User: This site on an OmpA family protein from Pseudoxanthomonas mixes small hydrophobic side chains, a tryptophan and polar groups across helices and loops. How can a nanobody cover the greasy parts while satisfying the polar ones?

Target: MAAADVVDGRSARILFDSGSAVVPADTSARLSGVLGTLSADPGKRVRVSGFHDASGDAAANEALAKQRAEAIQQWLVVNGVAADRITLDKPAQTTGSGDADEARRVDVLVE

Starting nanobody: EVQLVESGGGLVQPGGSLRLSCAASGFTFSYFAMSWVRQAPGKGLEWVATINLNGGLTYYVDSVKGRFTISRDNAKKSLYLQMNSLRAEDTAVYYCARTSFVMSGGRFHPLFDHRGQGTLVTVSS

Computed backbone of the complex, before any changes:
């Protein structure tokens, strides 16, 4: 886990393979803190934002970013987070920051 | 290395019961959803049931609802399938599967990225 992806119960980044919306194998490890926080405090909500790297077709990339966010949303649901506690947030720009590996991600923030 | 070892299969008469077990090793068991899948003679692989990380949510194919119960014990790194009211149609090799997920074509569905060698359940009079 990169230092920028500190699991502190409030936020996490989930890094995806190129062209893929398959939920990564390390998702449980990266989201364990967030799940704990949401379980401990029923009043908290979670915001989920999807991103893609700079390469390829813009419309396909925006669809991919949405699919990634939806995959993490549904992952949270199947792991006990009520759907009405989850907000899918479309960022103003769906191209992620950093190099391509870091850009292909979903950001998760407890609010 | 991920290893999944199924046990508990056998020959049982219609209406009978069996309990399948799966011992997991080589990964953090509590971080993964787990599934049972089965393959009847001459048929393709059929999803049977899925259980989430902590065991709080379970999902079943319609043909087994009310008869089969999936459960897990994260401390023992074990997955179980209690099969009651067995029918000839349940005859299959049953596999324990580590479960990932994907959003594709607007659908959220499981993927089985590892499975064991299987255990044979035969339901016959």

Expert: It needs to combine close packing with well-placed hydrogen bonds. Every structure and effect discussed here comes from computational prediction rather than measurement. Substitutions are always in the binder, and numbering runs sequentially along each chain, not by an antibody scheme.

User: What does D113P do in CDR3?

Expert: Asp113 has no lasting contact with the target. The mutant is a better predicted binder and becomes the working design. Pro113 makes no lasting contact either, so any benefit may come from proline restricting the loop's backbone.

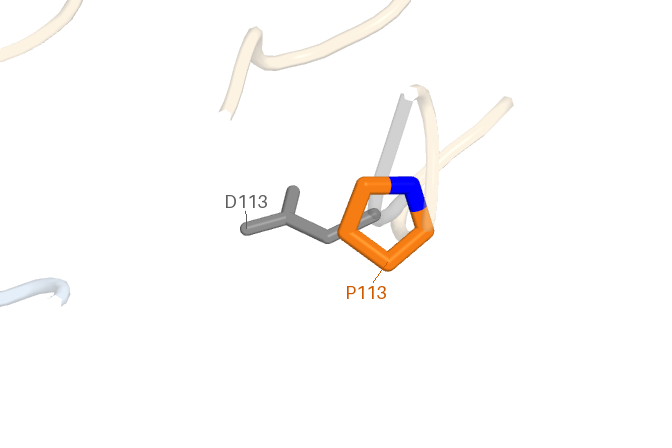
D113P, with the old side chain gray and the new one orange; target residues, blue in close-ups, are too distant to appear. Here and below, any dashes link polar atoms that lie close in one sampled model; the discussion ignores those that don't recur across predictions.

User: And G56S+H109R?

Expert: Neither Gly56 in CDR2 nor His109 in CDR3 steadily touches the target. The predicted effect is positive, and both substitutions are kept. The new residues also stay off the target, but binder Leu57 now packs against target Val78, and binder Met103 against target Gln74. The gain may be indirect, and neither substitution can be credited alone.

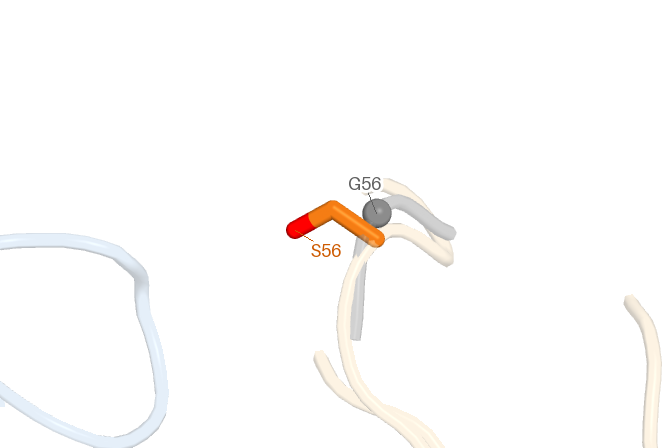
G56S, with no target residue near enough to draw.

User: What about L53V+V102W?

Expert: Leu53 in CDR2 rests against target Trp75 and Asn79, with a backbone hydrogen bond to the latter, while Val102 in CDR3 meets target Val22. This mutant is a far poorer predicted binder and cannot be placed reliably. Valine may lack reach, or tryptophan may be too bulky.

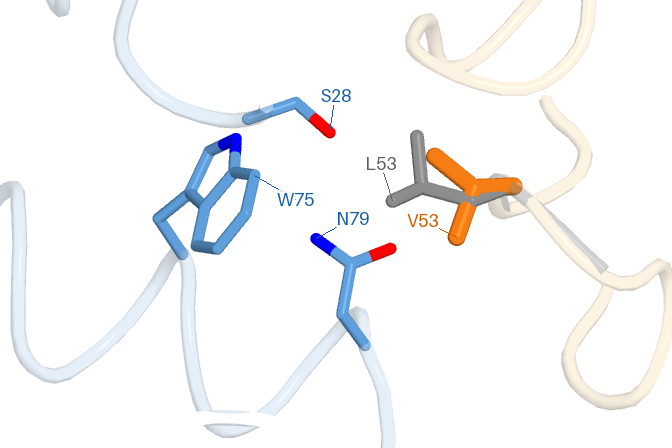
L53V overlaid on the earlier pose, with target Ser28, Trp75 and Asn79.

User: How does L53G fare?

Expert: It removes the side chain that lies against target Trp75 and Asn79. The predicted effect is strongly negative. Gly53 holds no steady contact, and binder Leu57 loses its packing with target Val78. Leucine probably both covers the indole ring and steadies CDR2.

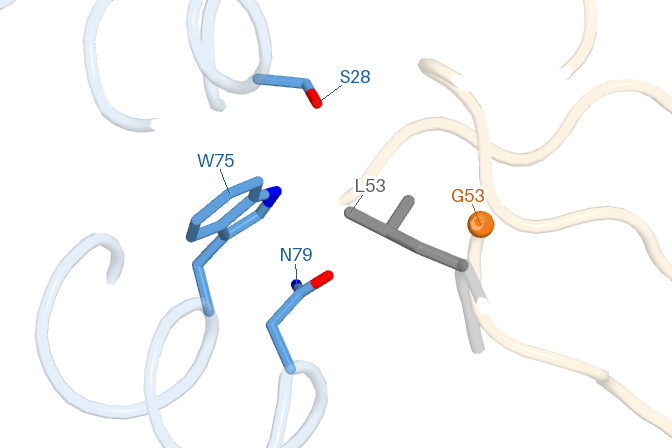
L53G beside target Ser28, Trp75 and Asn79.

User: What happens with N52E+F108L?

Expert: Asn52 in CDR2 hydrogen-bonds to the backbone of target Val78, and Phe108 in CDR3 covers target Ala71, Gln74, Trp75 and Val78. The pair is predicted to destabilize the complex greatly, leaving no dependable arrangement. Glutamate cannot donate a hydrogen bond as asparagine does, and leucine offers less surface than phenylalanine; either could be responsible.

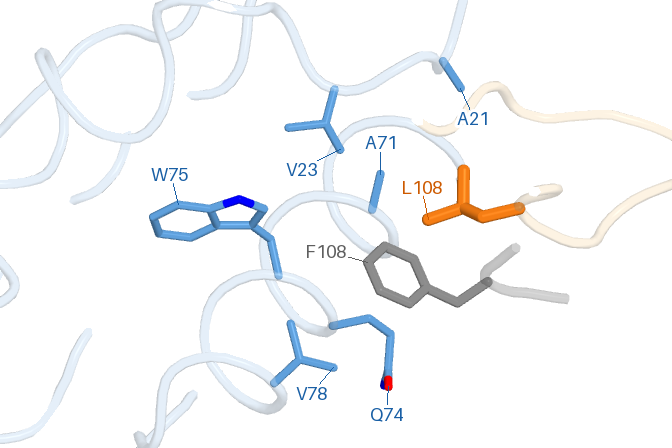
F108L overlaid on the earlier pose, with target Ala71, Gln74, Trp75 and Val78.

User: And Y59W+S100G?

Expert: Tyr59 in CDR2 only grazes target Val78. Ser100 in CDR3, initially hydrogen-bonded to target Val23, has no steady contact in the working design. The mutant is a better predicted binder, so both substitutions carry forward. Trp59 packs against target Val78, while binder Leu57 gives up that packing and Gly100 stays unengaged. The larger ring plausibly reaches the valine better, though glycine may also contribute.

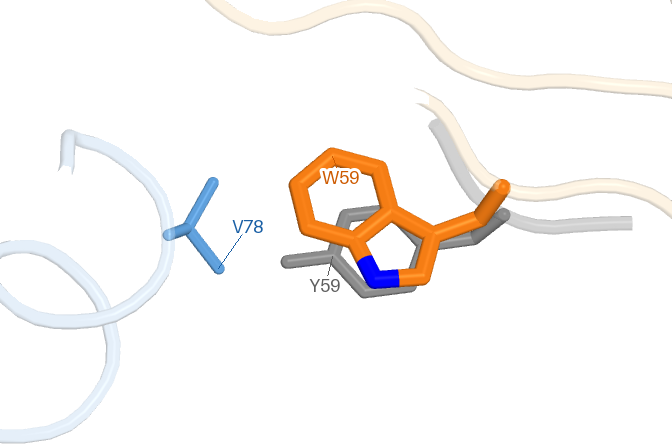
Y59W beside target Val78.

User: What does V102L+F108Y do?

Expert: Val102 touches target Val22, and Phe108 sits on the helix around target Trp75. The predicted effect is sharply negative, with no trustworthy bound structure. Burying a hydroxyl on that largely nonpolar patch could be costly, or the longer leucine could crowd the target loop.

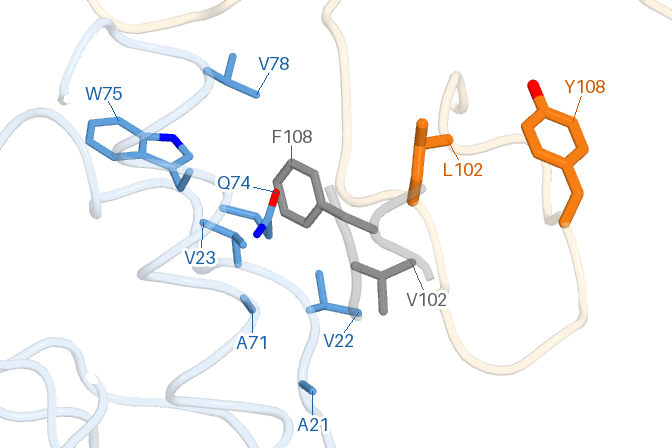
V102L+F108Y overlaid on the earlier pose, with target Val22, Ala71, Gln74, Trp75 and Val78.

User: How about Y31P+G105L?

Expert: Tyr31 in CDR1 lies against target Ser28 and Ala29, while Gly105 in CDR3 brushes target Gln67. The result is a much poorer predicted binder whose placement is uncertain. Proline removes an aromatic surface, and both substitutions restrict the backbone, so either loop might be distorted.

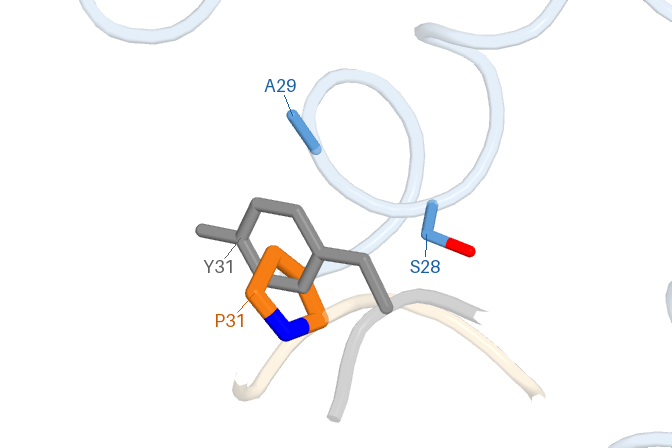
Y31P beside target Ser28 and Ala29.

User: What is predicted for N52H+F101Y?

Expert: Asn52 both hydrogen-bonds to and packs against target Val78. Phe101 in CDR3 leans on target Val23, and their backbones share a hydrogen bond. Severe destabilization of the complex is predicted, and no new contacts can be trusted. Histidine may not reproduce the amide's geometry, but this pair alone cannot assign blame.

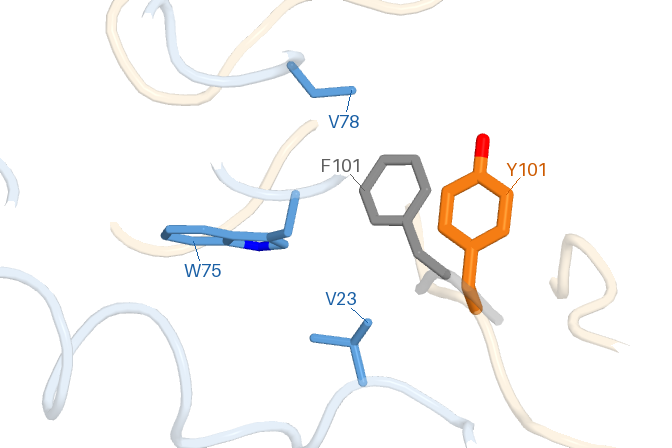
F101Y overlaid on the earlier pose, with target Val23, Trp75 and Val78.

User: And W59Y+M103V?

Expert: Trp59 covers target Val78. Met103 in CDR3 stretches across target Gln67, Glu70, Ala71 and Gln74, and its backbone hydrogen-bonds to that of target Ala21. The predicted effect is large and negative, with no settled binding position. Earlier working designs accommodate Tyr59, so suspicion falls more on the short, branched valine, although its effect is not isolated.

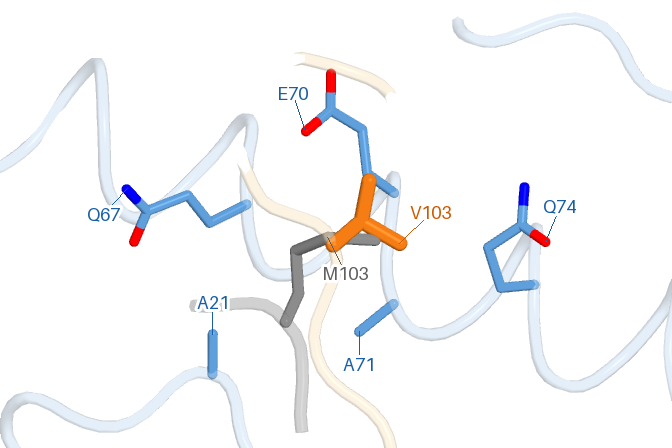
M103V beside target Ala21, Gln67, Glu70, Ala71 and Gln74.

User: What about L57V?

Expert: Leu57 in CDR2 now only skims target Val77, Val78 and Gly80. This mutant is a poorer predicted binder. Val57 retains just a faint touch on target Val78, suggesting that leucine's reach is useful even where contact is light.

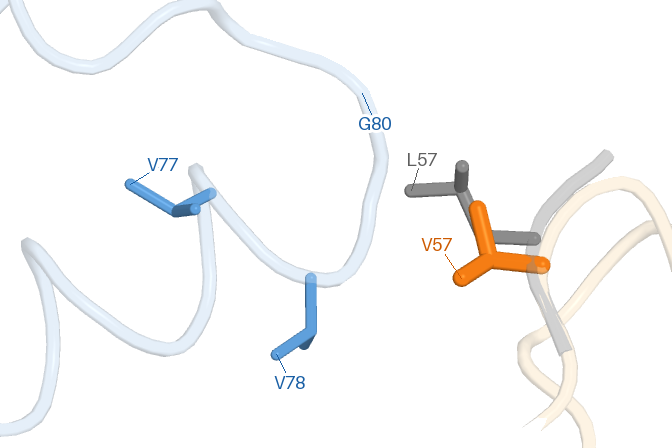
L57V beside target Val77, Val78 and Gly80.

User: How does R98H+M103Y compare?

Expert: Arg98 in CDR3 lightly touches target Ala25, and Met103 lies along the helix from target Gln67 to Gln74. The substitutions are predicted to destabilize the complex strongly, and no reliable docking emerges. A rigid ring may fit poorly where flexible methionine can bend, though losing arginine could also matter.

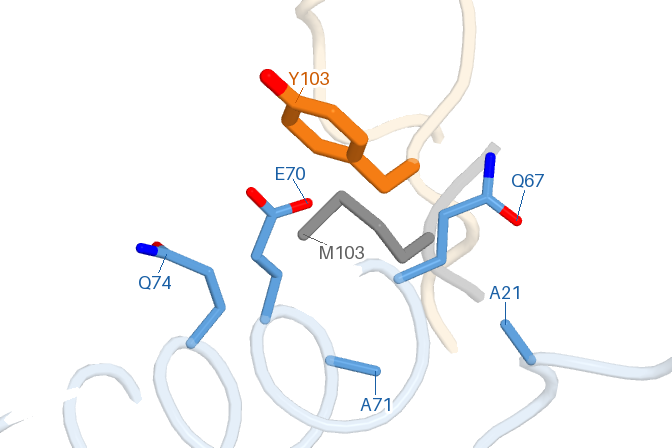
M103Y overlaid on the earlier pose, with target Ala21, Gln67, Glu70, Ala71 and Gln74.

User: What does W59I do?

Expert: It replaces the indole resting on target Val78. The predicted effect is negative. Ile59 makes no steady contact, although binder Leu57 resumes packing against that valine. Hydrophobicity alone seems insufficient here without tryptophan's size.

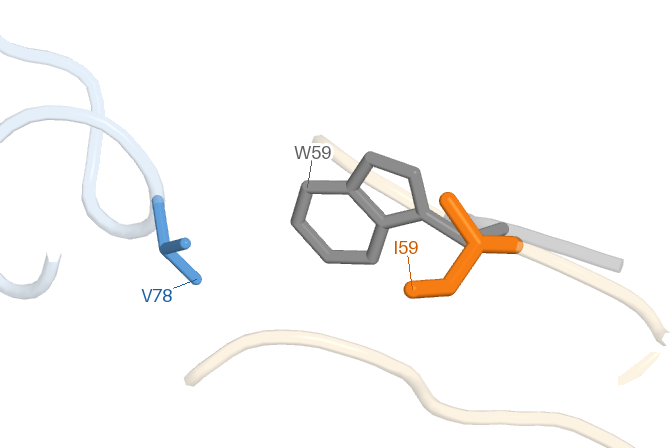
W59I beside target Val78.

User: And F101Y by itself?

Expert: Phe101 holds target Val23 through packing and a backbone hydrogen bond. Predicted binding is essentially unchanged, and the working design keeps phenylalanine. Tyr101 preserves both interactions, so the hydroxyl appears tolerated. This points to histidine as the likelier problem in N52H+F101Y.

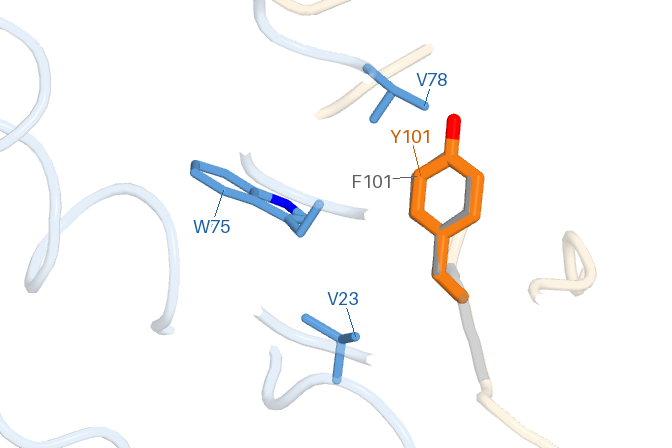
F101Y beside target Val23, Trp75 and Val78.

User: What happens with N52Y+F108L?

Expert: Asn52 bonds to the backbone of target Val78, and Phe108 covers the adjoining helix face. The mutant is a far poorer predicted binder, without a credible bound arrangement. Tyrosine may be too large for asparagine's place, but F108L, also present in N52E+F108L, could explain both results.

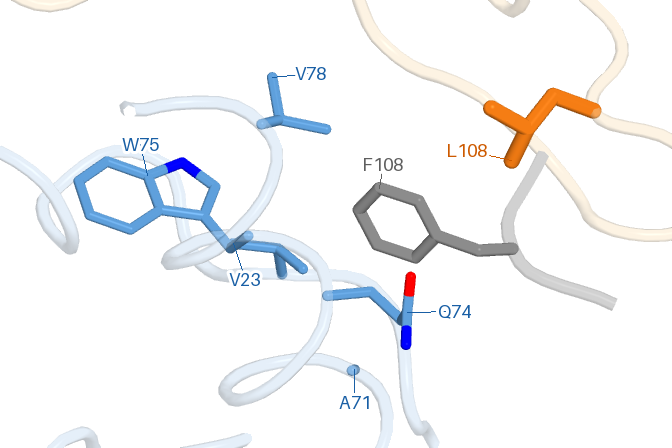
F108L overlaid on the earlier pose, with target Val23, Ala71, Gln74, Trp75 and Val78.

User: How about W59H?

Expert: Again the starting contact is Trp59 against target Val78. The substitution is predicted to destabilize the complex greatly. His59 has no lasting contact, and unlike in W59I, binder Leu57 gains no packing to compensate. A smaller, more polar ring probably covers valine poorly.

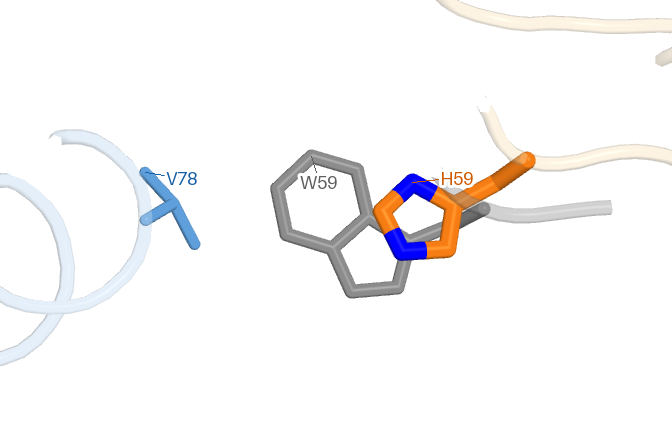
W59H beside target Val78.

User: And F32M?

Expert: Phe32 in CDR1 sits against target Ala25. The predicted effect is strongly negative, and the binder's position becomes uncertain. That small contact hardly explains so large a change; the ring may also support the shape of CDR1.

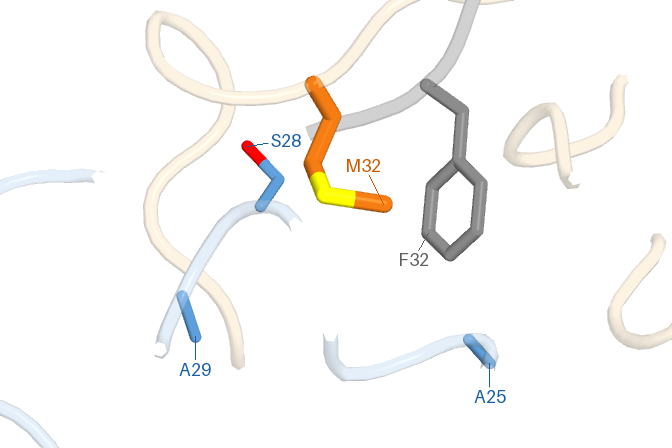
F32M beside target Ala25, Ser28 and Ala29.

User: Which design comes out best overall?

Expert: The working design carrying G56S+Y59W+S100G+H109R+D113P is a far better predicted binder than the start, with a confidently modelled interface.

Its sequence: EVQLVESGGGLVQPGGSLRLSCAASGFTFSYFAMSWVRQAPGKGLEWVATINLNGSLTWYVDSVKGRFTISRDNAKKSLYLQMNSLRAEDTAVYYCARTGFVMSGGRFRPLFPHRGQGTLVTVSS

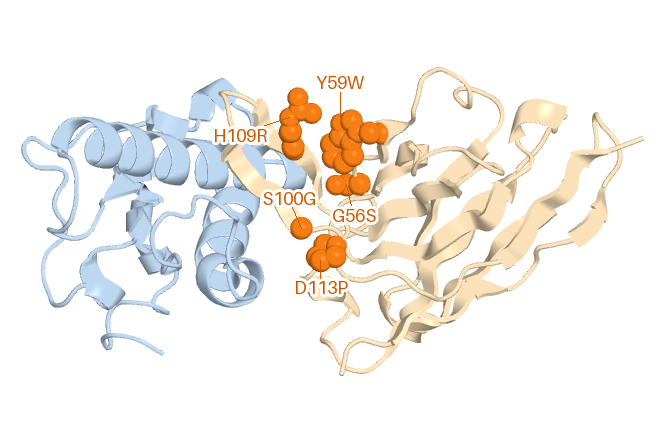
The whole final complex, with the target pale blue, the binder pale orange and side chains that differ from the start as orange spheres.

User: So what does this target want from a binder?

Expert: The predictions favor hydrophobic cover along the helix from target Gln67 to Asn79: flexible Met103, aromatic Phe108, Leu53 against target Trp75, and broad Trp59 against target Val78, with Leu57 alongside. Binder Asn52 adds a compact hydrogen-bond donor. The preferences at binder positions 52, 102, 103 and 108 are less certain because they rest on paired substitutions.

At the target loop from Ala21 to Val23, the models favor backbone hydrogen bonds from binder positions 101 and 103, with phenylalanine or tyrosine at 101, and binder Val102 and Leu111 against target Val22. The binder's Phe32 and Tyr31 rings cover target Ala25, Ser28 and Ala29, while Pro113 appears to help from outside the interface.

The predictions argue against shrinking binder positions 53, 57 and 59 or removing the ring at 32, and more tentatively against replacing Asn52, Met103 or Phe108, or enlarging Val102.